Q: What is the target, and where is the site?

A: It is a Weissella protein containing an RNA polymerase sigma-70 region 4 domain. The site spans helices and adjoining loops. Both the structures and the verdicts on whether binding rises, falls or holds are computed, not measured.

Q: These are the starting sequences, with the antibody Fv numbered sequentially along each chain.

Target: MAISKIFYEYFSGRYSINLKLCDITLNRLNISDATASVYNELKELINRQSETIETTLKVFPKDNQDIITKSYGKDKLTADALAKMYNTTPNHINKVRQKFTQSYKKNGGDVTSHHDILAKLH

Binder: VH: EVQLVESGGGLVQPGGSLRLSCAASGFYIEFYDMHWVRQAPGKGLEWVASIDPWDGDTSYADSVKGRFTISADTSKNTAYLQMNSLRAEDTAVYYCARDSRRSLDYWGQGTLVTVSS VL: DIQMTQSPSSLSASVGDRVTITCRASQSIGNFLAWYQQKPGKAPKLLIYSASRLESGVPSRFSGSRSGTDFTLTISSLQPEDFATYYCQQSYSTPWTFGQGTKVEIK

Backbone model:
């Protein structure tokens, strides 16, 4: 799974939605221990990934934080569009993205797929 | 506070070597390209070299290719310029500068290199 | 290599004068043009980046503009602290290159 999918889902707001869905599911009457275990594992994964993203992001310069947020936000702004916005080149934008990806890994960023966690339900 | 402090300049014979250092504070050099720019006495500015300290990507002016090497140590937050096979025309004040938005927003005060017999 | 031709090489002006310095690129460089001020014995100081954007802390009497490959630095009302040498610089491609400089002197 590409690490960029994790960033897209985080910065587009999908992780906030997924946490709410976990809480709804965990509050169901008669939820099985097995199902509750899977959704608690998913909730913990979302929280770990989110914390590592935010920890990684805040040490970057402000312009780079904005580039990263807009790269993976709902509009999925292209390197060309961001280069115009920040008076730079698409290559520089791609380097900022690469620096963020490598920093996430170096900070121990979890790359586990949410789909792989949910696949345990059968 | 952003600061850049050059050191290592001095008097050297032609054919000699010097290593310049640029110690940075108030920011992490791994997020900014770092440049050396020189100015011969009474002359204009001449770009010398640049490095991205994150991946080691470098560029050089033709006048220094093969003789000068720019490098960086992100753990020391310091950039370097190794100058070999020095010539009289290399005599200048050497500035290091930080690249932001493809412009040099902070400069050190410079270090003088004199190449003379 | 991209050559930057700066003019005039020097000018004399009085406090309060409007001063205009021009810089021409030998090829298209888009907005990858900066202006620097340098006083004797000091490092250059960034004034304008991206052809027309004012660097933080720089007085608003400084402005930059572009028409094609022609770039202009304007000082709307010259102050005593503005007597200095000014350089343009392209950052479109390496090697980055500077104009020859314009010395602004007291008339």
């Amino acid at each position: 799974m590409a690490i960029s999918k994790i960033f897209y889902e985080y910065f587009s707001g999908r992780y906030s939605i997924n946490l709410k869905l976990c809480d709804i599911t965990l509050n169901r009457l008669n939820i099985s221990d097995a199902t509750a275990s899977v959704y608690n594992e998913l909730k913990e994964l979302i929280n770990r990934q989110s914390e590592t993203i935010e920890t990684t992001l805040k040490v970057f310069p402000k312009d780079n934080q904005d580039i990263i947020t807009k790269s993976y936000g709902k509009d999925k702004l292209t390197a060309d569009a961001l280069a115009k916005m920040y008076n730079t080149t698409p290559n520089h934008i791609n380097k900022v993205r690469q620096k963020f990806t490598q920093s996430y890994k170096k900070n121990g960023g979890d790359v586990t797929s949410h789909h792989d966690i949910l696949a345990k339900l059968h | 506070e952003v600061q850049l402090v050059e050191s290592g300049g001095g008097l050297v014979q032609p054919g000699g070597s010097l290593r310049l250092s640029c110690a940075a504070s108030g920011f992490y050099i791994e997020f900014y390209d770092m440049h050396w720019v020189r100015q011969a006495p009474g002359k204009g500015l001449e770009w010398v070299a640049s490095i991205d300290p994150w991946d080691g990507d470098t560029s050089y002016a033709d006048s220094v290719k093969g003789r000068f090497t720019i490098s960086a140590d992100t753990s020391k937050n310091t950039a370097y310029l190794q100058m070999n096979s020095l010539r009289a025309e290399d005599t200048a004040v050497y500035y290091c500068a930080r690249d932001s938005r493809r412009s040099l927003d902070y400069w050190g005060q410079g270090t003088l290199v004199t190449v003379s017999s | 290599d991209i050559q930057m031709t700066q003019s005039p090489s020097s000018l004399s002006a009085s406090v309060g004068d409007r001063v205009t310095i021009t810089c021409r690129a030998s090829q298209s460089i888009g907005n990858f043009l900066a202006w620097y001020q340098q006083k004797p014995g000091k490092a250059p100081k960034l004034l304008i980046y991206s052809a027309s954007r004012l660097e933080s802390g720089v007085p608003s009497r400084f402005s930059g503009s572009r028409s094609g490959t022609d770039f202009t630095l304007t000082i709307s009302s010259l102050q005593p602290e503005d007597f200095a040498t000014y350089y343009c610089q392209q950052s479109y491609s390496t090697p980055w290159t500077f104009g020859q400089g314009t010395k602004v002197e007291i008339k």

How do they meet?

A: VH F31 lies against target V59, F60 and P61, while acidic CDR-H2 residues face target K95 and K99. CDR-H3 reaches target D63 and T88, and VL covers target N87 and T88.

Q: VH D99 and S100, in CDR-H3, make no steady target contact. Is the variant with D99→G and S100→R predicted to be the better binder?

A: Yes, and it becomes the current lead. G99 makes no steady contact either, but R100 forms a salt bridge with target D63, and VL R53 gains a hydrogen bond to the target's M85 backbone. The new charge pair probably helps, though two mutations arrive together.

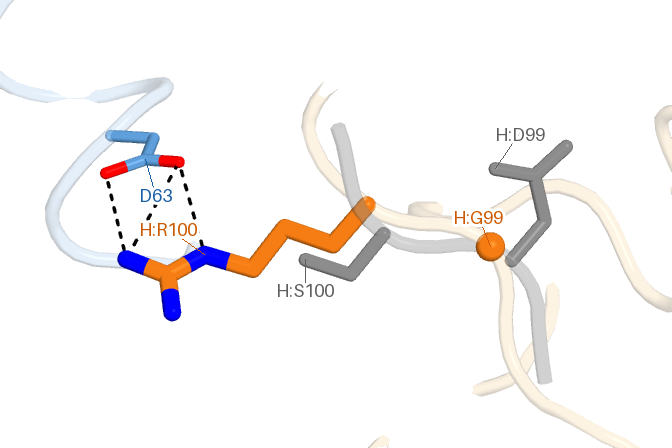
VH S100→R and D99→G near target D63, with old side chains gray, new ones orange and target residues blue. The close-ups each come from a single predicted structure, whose polar contacts are dashed; the text counts only contacts that most of the models share.

Q: VH D57, in CDR-H2, pairs with target K95, and VL R53, in CDR-L2, bonds to the M85 backbone. With VH D57→R and VL R53→S, how would the binder fare?

A: Likely far worse than the current lead, with no reliable pose. Arginine may repel target K95, and serine may be too short to reach the backbone.

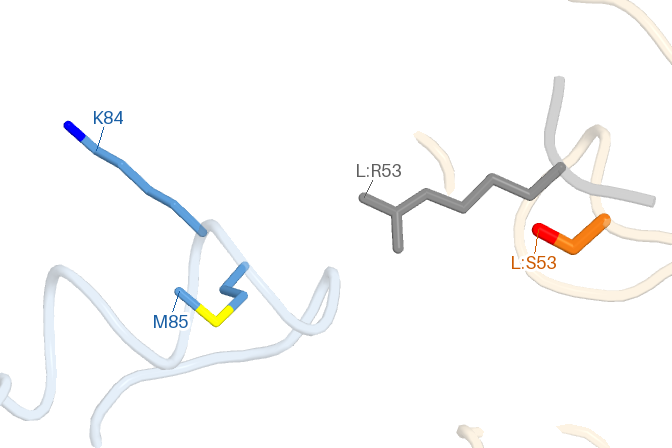
VL R53→S beside target K84 and M85.

Q: Would you expect VH D57→E alone, at that salt bridge to target K95, to help engagement?

A: No, predicted engagement seems unaffected, and the lead stays. Glutamate keeps the bridge, so its extra length apparently adds nothing.

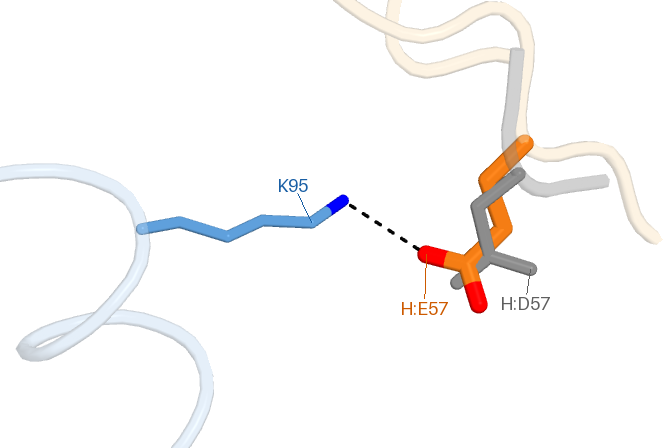
VH D57→E beside target K95.

Q: VH R102, in CDR-H3, rests against target T88 and T89. Is R102→K harmful or helpful?

A: Helpful, by prediction, and it is carried forward. Lysine only grazes target N87, T88 and T89. Its slimmer tip may fit this loop more easily, but the contacts do not explain the gain.

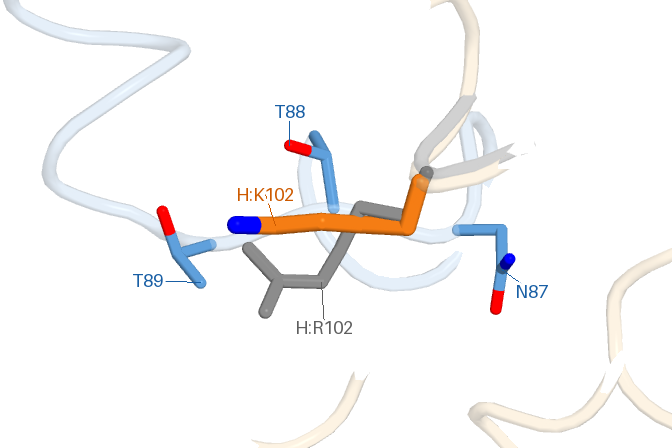
VH R102→K beside target N87, T88 and T89.

Q: VH W54, in CDR-H2, lies against target Q98, K99 and Q102. VH R101, in CDR-H3, pairs with target D63, contacts Y86 and makes a backbone hydrogen bond with N87. What happens to affinity with W54→Q and R101→K?

A: Predicted affinity falls sharply, and no dependable pose emerges. Glutamine lacks the broad ring, and lysine keeps the charge without arginine's flat, multiply bonding tip. Either loss could matter.

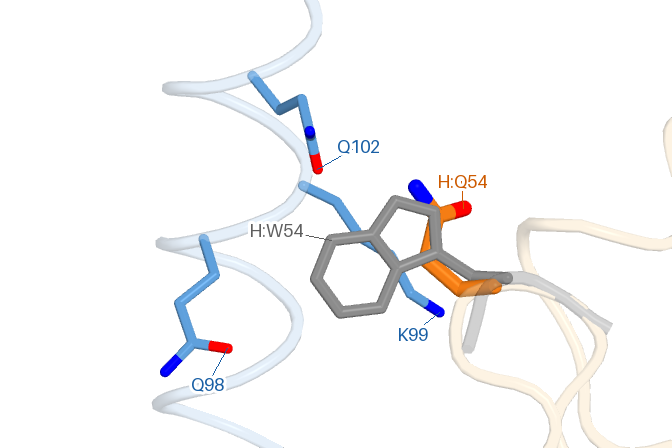
VH W54→Q, overlaid on the earlier pose, with target Q98, K99 and Q102.

Q: VH R100 pairs with target D63. Is the R100→S variant predicted to bind better?

A: No, worse. Serine makes no steady contact, VH R101 loses target Y86 and N87, and VL R53 loses its bond to the K84 backbone, though VL N31 gains a backbone bond with N87. Since G99 remains, this isolates R100, which seems to steady its neighbors as well as supply charge.

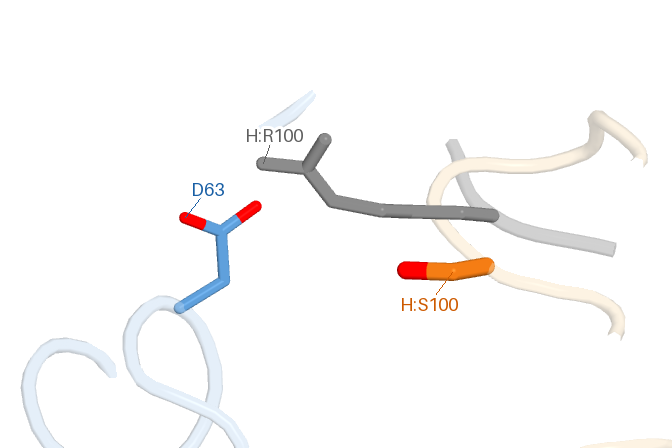
VH R100→S beside target D63.

Q: Both VH R100 and R101 pair with target D63. Were the binder to carry R100→S and R101→F, how would it fare?

A: Likely far worse than the current lead. F101 nestles against target D63, I67, Y86 and H92, but both salt bridges vanish, and VH E30 and F31 lose target K99 and P61, respectively. Ring packing apparently cannot replace charge pairing here.

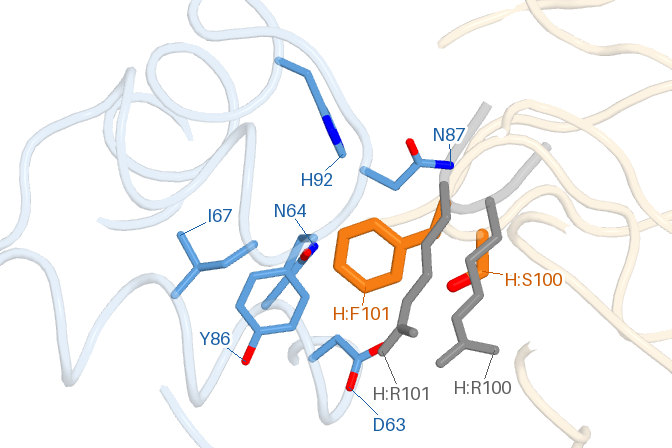
VH R101→F and R100→S among target D63, N64, I67, Y86, N87 and H92.

Q: VH F31, in CDR-H1, covers target V59, F60 and P61, and VL F32, in CDR-L1, covers N87 and T88. Would you expect VH F31→I with VL F32→Y to help?

A: No, the pair should greatly hinder engagement, and the pose becomes uncertain. Branched isoleucine may cover the nonpolar patch poorly, or tyrosine's hydroxyl may crowd the loop.

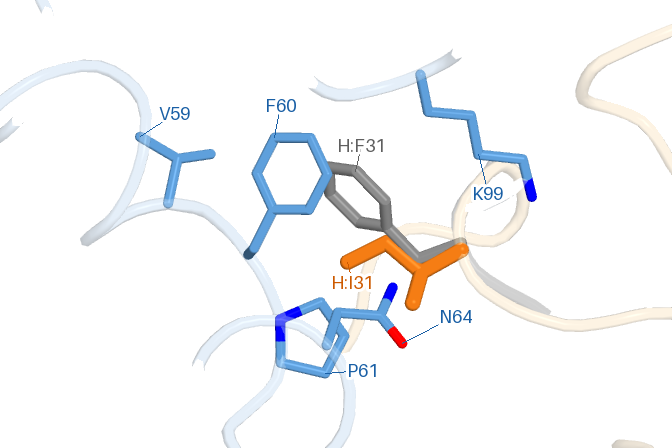
VH F31→I, overlaid on the earlier pose, with target V59, F60, P61, N64 and K99.

Q: VH D52, in CDR-H2, bridges to target K95 and K99. Is D52→Y, together with VH F31→Q at the V59–P61 patch, harmful or helpful?

A: Very harmful in the prediction, with no convincing placement. Polar glutamine probably suits that patch badly, and tyrosine removes a charge, but their effects cannot be separated.

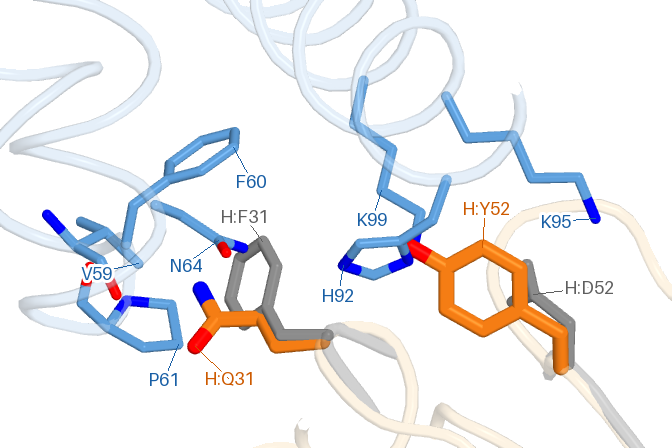
VH F31→Q and D52→Y, overlaid on the earlier pose, with target V59, F60, P61, N64, H92, K95 and K99.

Q: VH W54 rests on target Q98, K99 and Q102, while VL S50, in CDR-L2, touches and hydrogen-bonds to N87. What happens to affinity with VH W54→K and VL S50→N?

A: Computed affinity drops steeply, with no trustworthy pose. Lysine would put positive charge near the target's lysines, and asparagine may crowd N87.

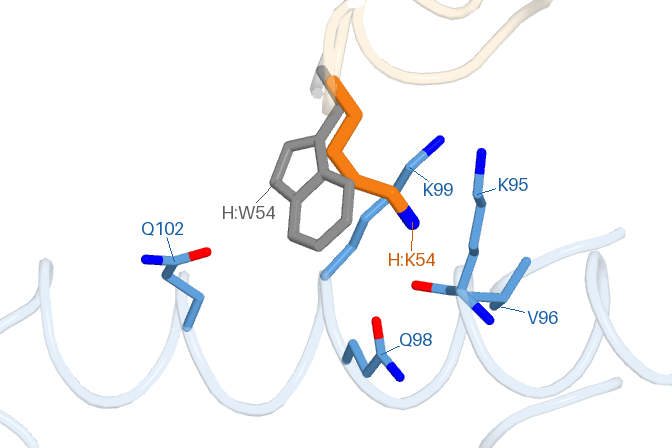
VH W54→K, overlaid on the earlier pose, with target K95, V96, Q98, K99 and Q102.

Q: VH D52 pairs with target K95 and K99, and W54 lies against Q98, K99 and Q102. Is the variant with D52→Y and W54→E predicted to be better?

A: No, comparable, so the lead stays. Y52 settles against target H92 and K95, and E54 against K99. VH E30 trades its backbone bond to target K99 for a salt bridge, and VH F31 also reaches K99. The loop still offers a ring and an acid, which may explain the tolerance.

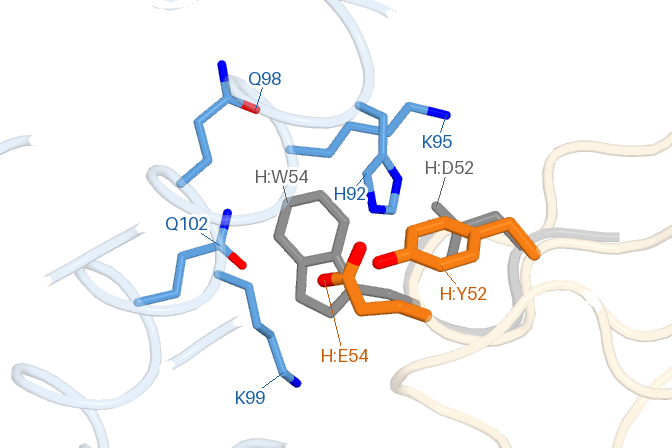
VH W54→E and D52→Y with target H92, K95, Q98, K99 and Q102.

Q: VH F31 covers target V59 through P61, and VL R53 bonds to the K84 and M85 backbone. How would the binder fare with VH F31→L and VL R53→N?

A: Likely worse than the current lead. Leucine keeps target V59 and F60 but misses P61, asparagine makes no steady contact, and VH R101 loses target Y86 and N87. Both replacements may simply be too small.

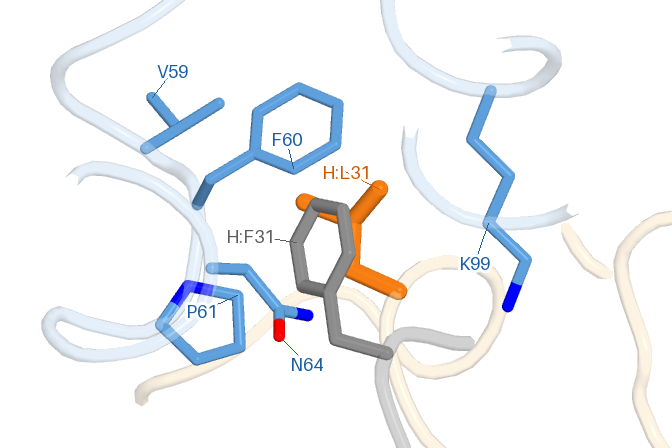
VH F31→L with target V59, F60, P61, N64 and K99.

Q: VH W54 contacts target Q98, K99 and Q102, and R101 contacts D63, Y86 and N87. Would you expect W54→V with R101→S to help?

A: No, they should hinder engagement severely, and no reliable pose is found. Shrinking both residues probably sacrifices packing and a salt bridge at once.

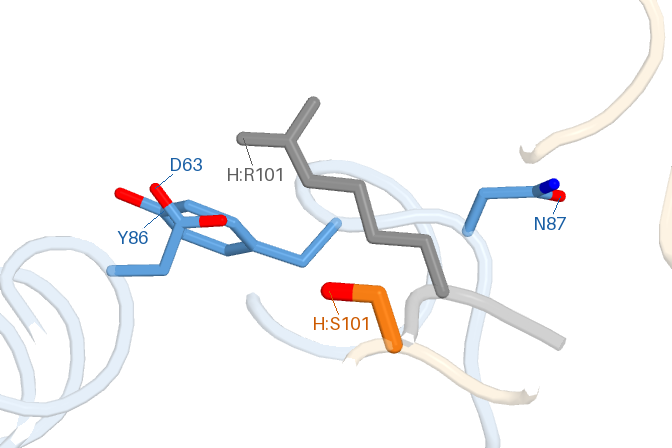
VH R101→S with target D63, Y86 and N87.

Q: VH D55, in CDR-H2, pairs with target K95. Is D55→G harmful or helpful?

A: Neither; it is predicted to be roughly neutral and is not kept. Glycine makes no steady contact, and VH D52 loses its bridge to target K99 while VH F31 gains contact there. The remaining acids may be enough for K95.

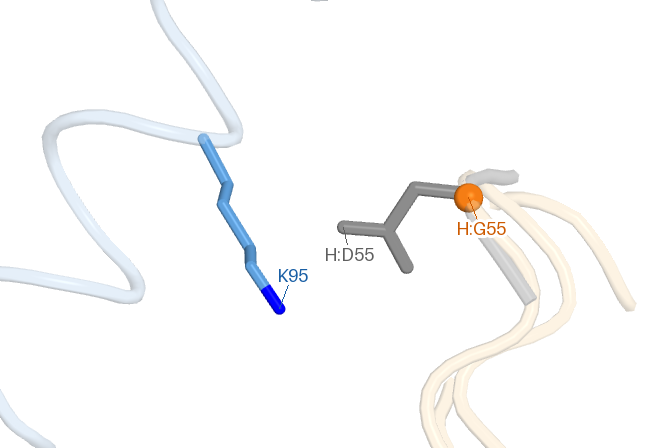
VH D55→G beside target K95.

Q: VH D52 pairs with target K95 and K99, and R101 with D63. What happens to affinity with D52→R and R101→L?

A: Modelled affinity falls heavily, leaving the pose unresolved. Arginine would face like charges, and leucine cannot pair with an acid, so both may contribute.

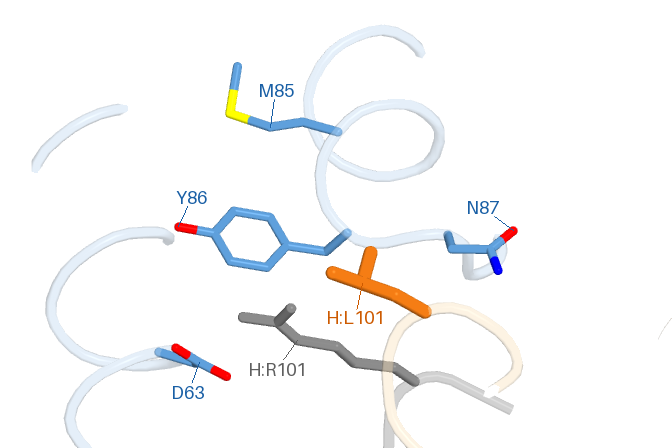
VH R101→L with target D63, M85, Y86 and N87.

Q: VH D57 bridges to target K95, and VL S50 hydrogen-bonds to N87. Is the variant with VH D57→N and VL S50→G predicted to bind better?

A: Yes, and it becomes the current lead. N57 has no steady contact and G50 only brushes target N87, so the contacts do not explain the gain. Glycine might make room, as VL framework residue Y49 now lies against N87, but neither mutation is isolated.

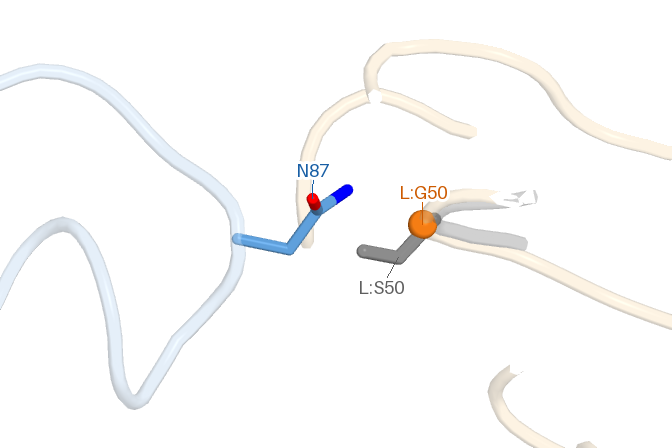
VL S50→G beside target N87.

Q: Which design is best overall?

A: That one, carrying VH D57→N, D99→G, S100→R and R102→K with VL S50→G. It is predicted to bind far better than the start, with a confidently modelled interface.

Final sequence: VH: EVQLVESGGGLVQPGGSLRLSCAASGFYIEFYDMHWVRQAPGKGLEWVASIDPWDGNTSYADSVKGRFTISADTSKNTAYLQMNSLRAEDTAVYYCARGRRKSLDYWGQGTLVTVSS VL: DIQMTQSPSSLSASVGDRVTITCRASQSIGNFLAWYQQKPGKAPKLLIYGASRLESGVPSRFSGSRSGTDFTLTISSLQPEDFATYYCQQSYSTPWTFGQGTKVEIK

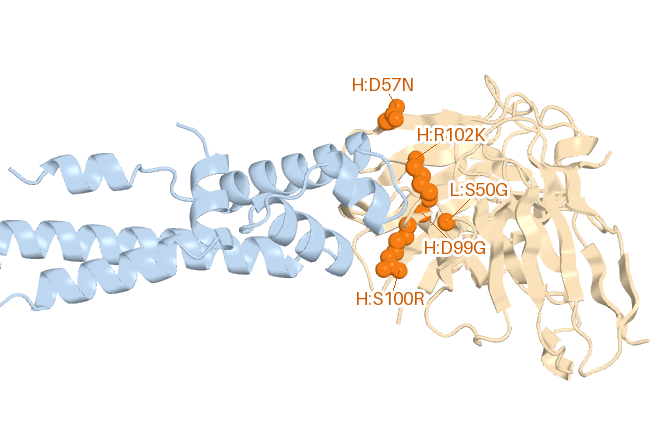
The whole final complex, with the target pale blue, the binder pale orange and side chains differing from the start as orange spheres.

Q: What does this target want from a binder?

A: The predictions favor arginines at VH 100 and 101 facing target D63, with the clearest evidence for R100. Mostly from paired mutations, they also favor VH F31 on the V59–P61 patch and VL R53 reaching the K84–M85 backbone. Near target K95 and K99, they favor a ring and an acid, as VH W54 and D52 supply, while the acid at VH 55 or 57 appears dispensable.

Around target N87 and T88, the preferred design has VL F32, a small VL 50 and lysine at VH 102. The predictions argue against positive charges in CDR-H2, smaller or polar residues at VH 31, and giving up either arginine at target D63.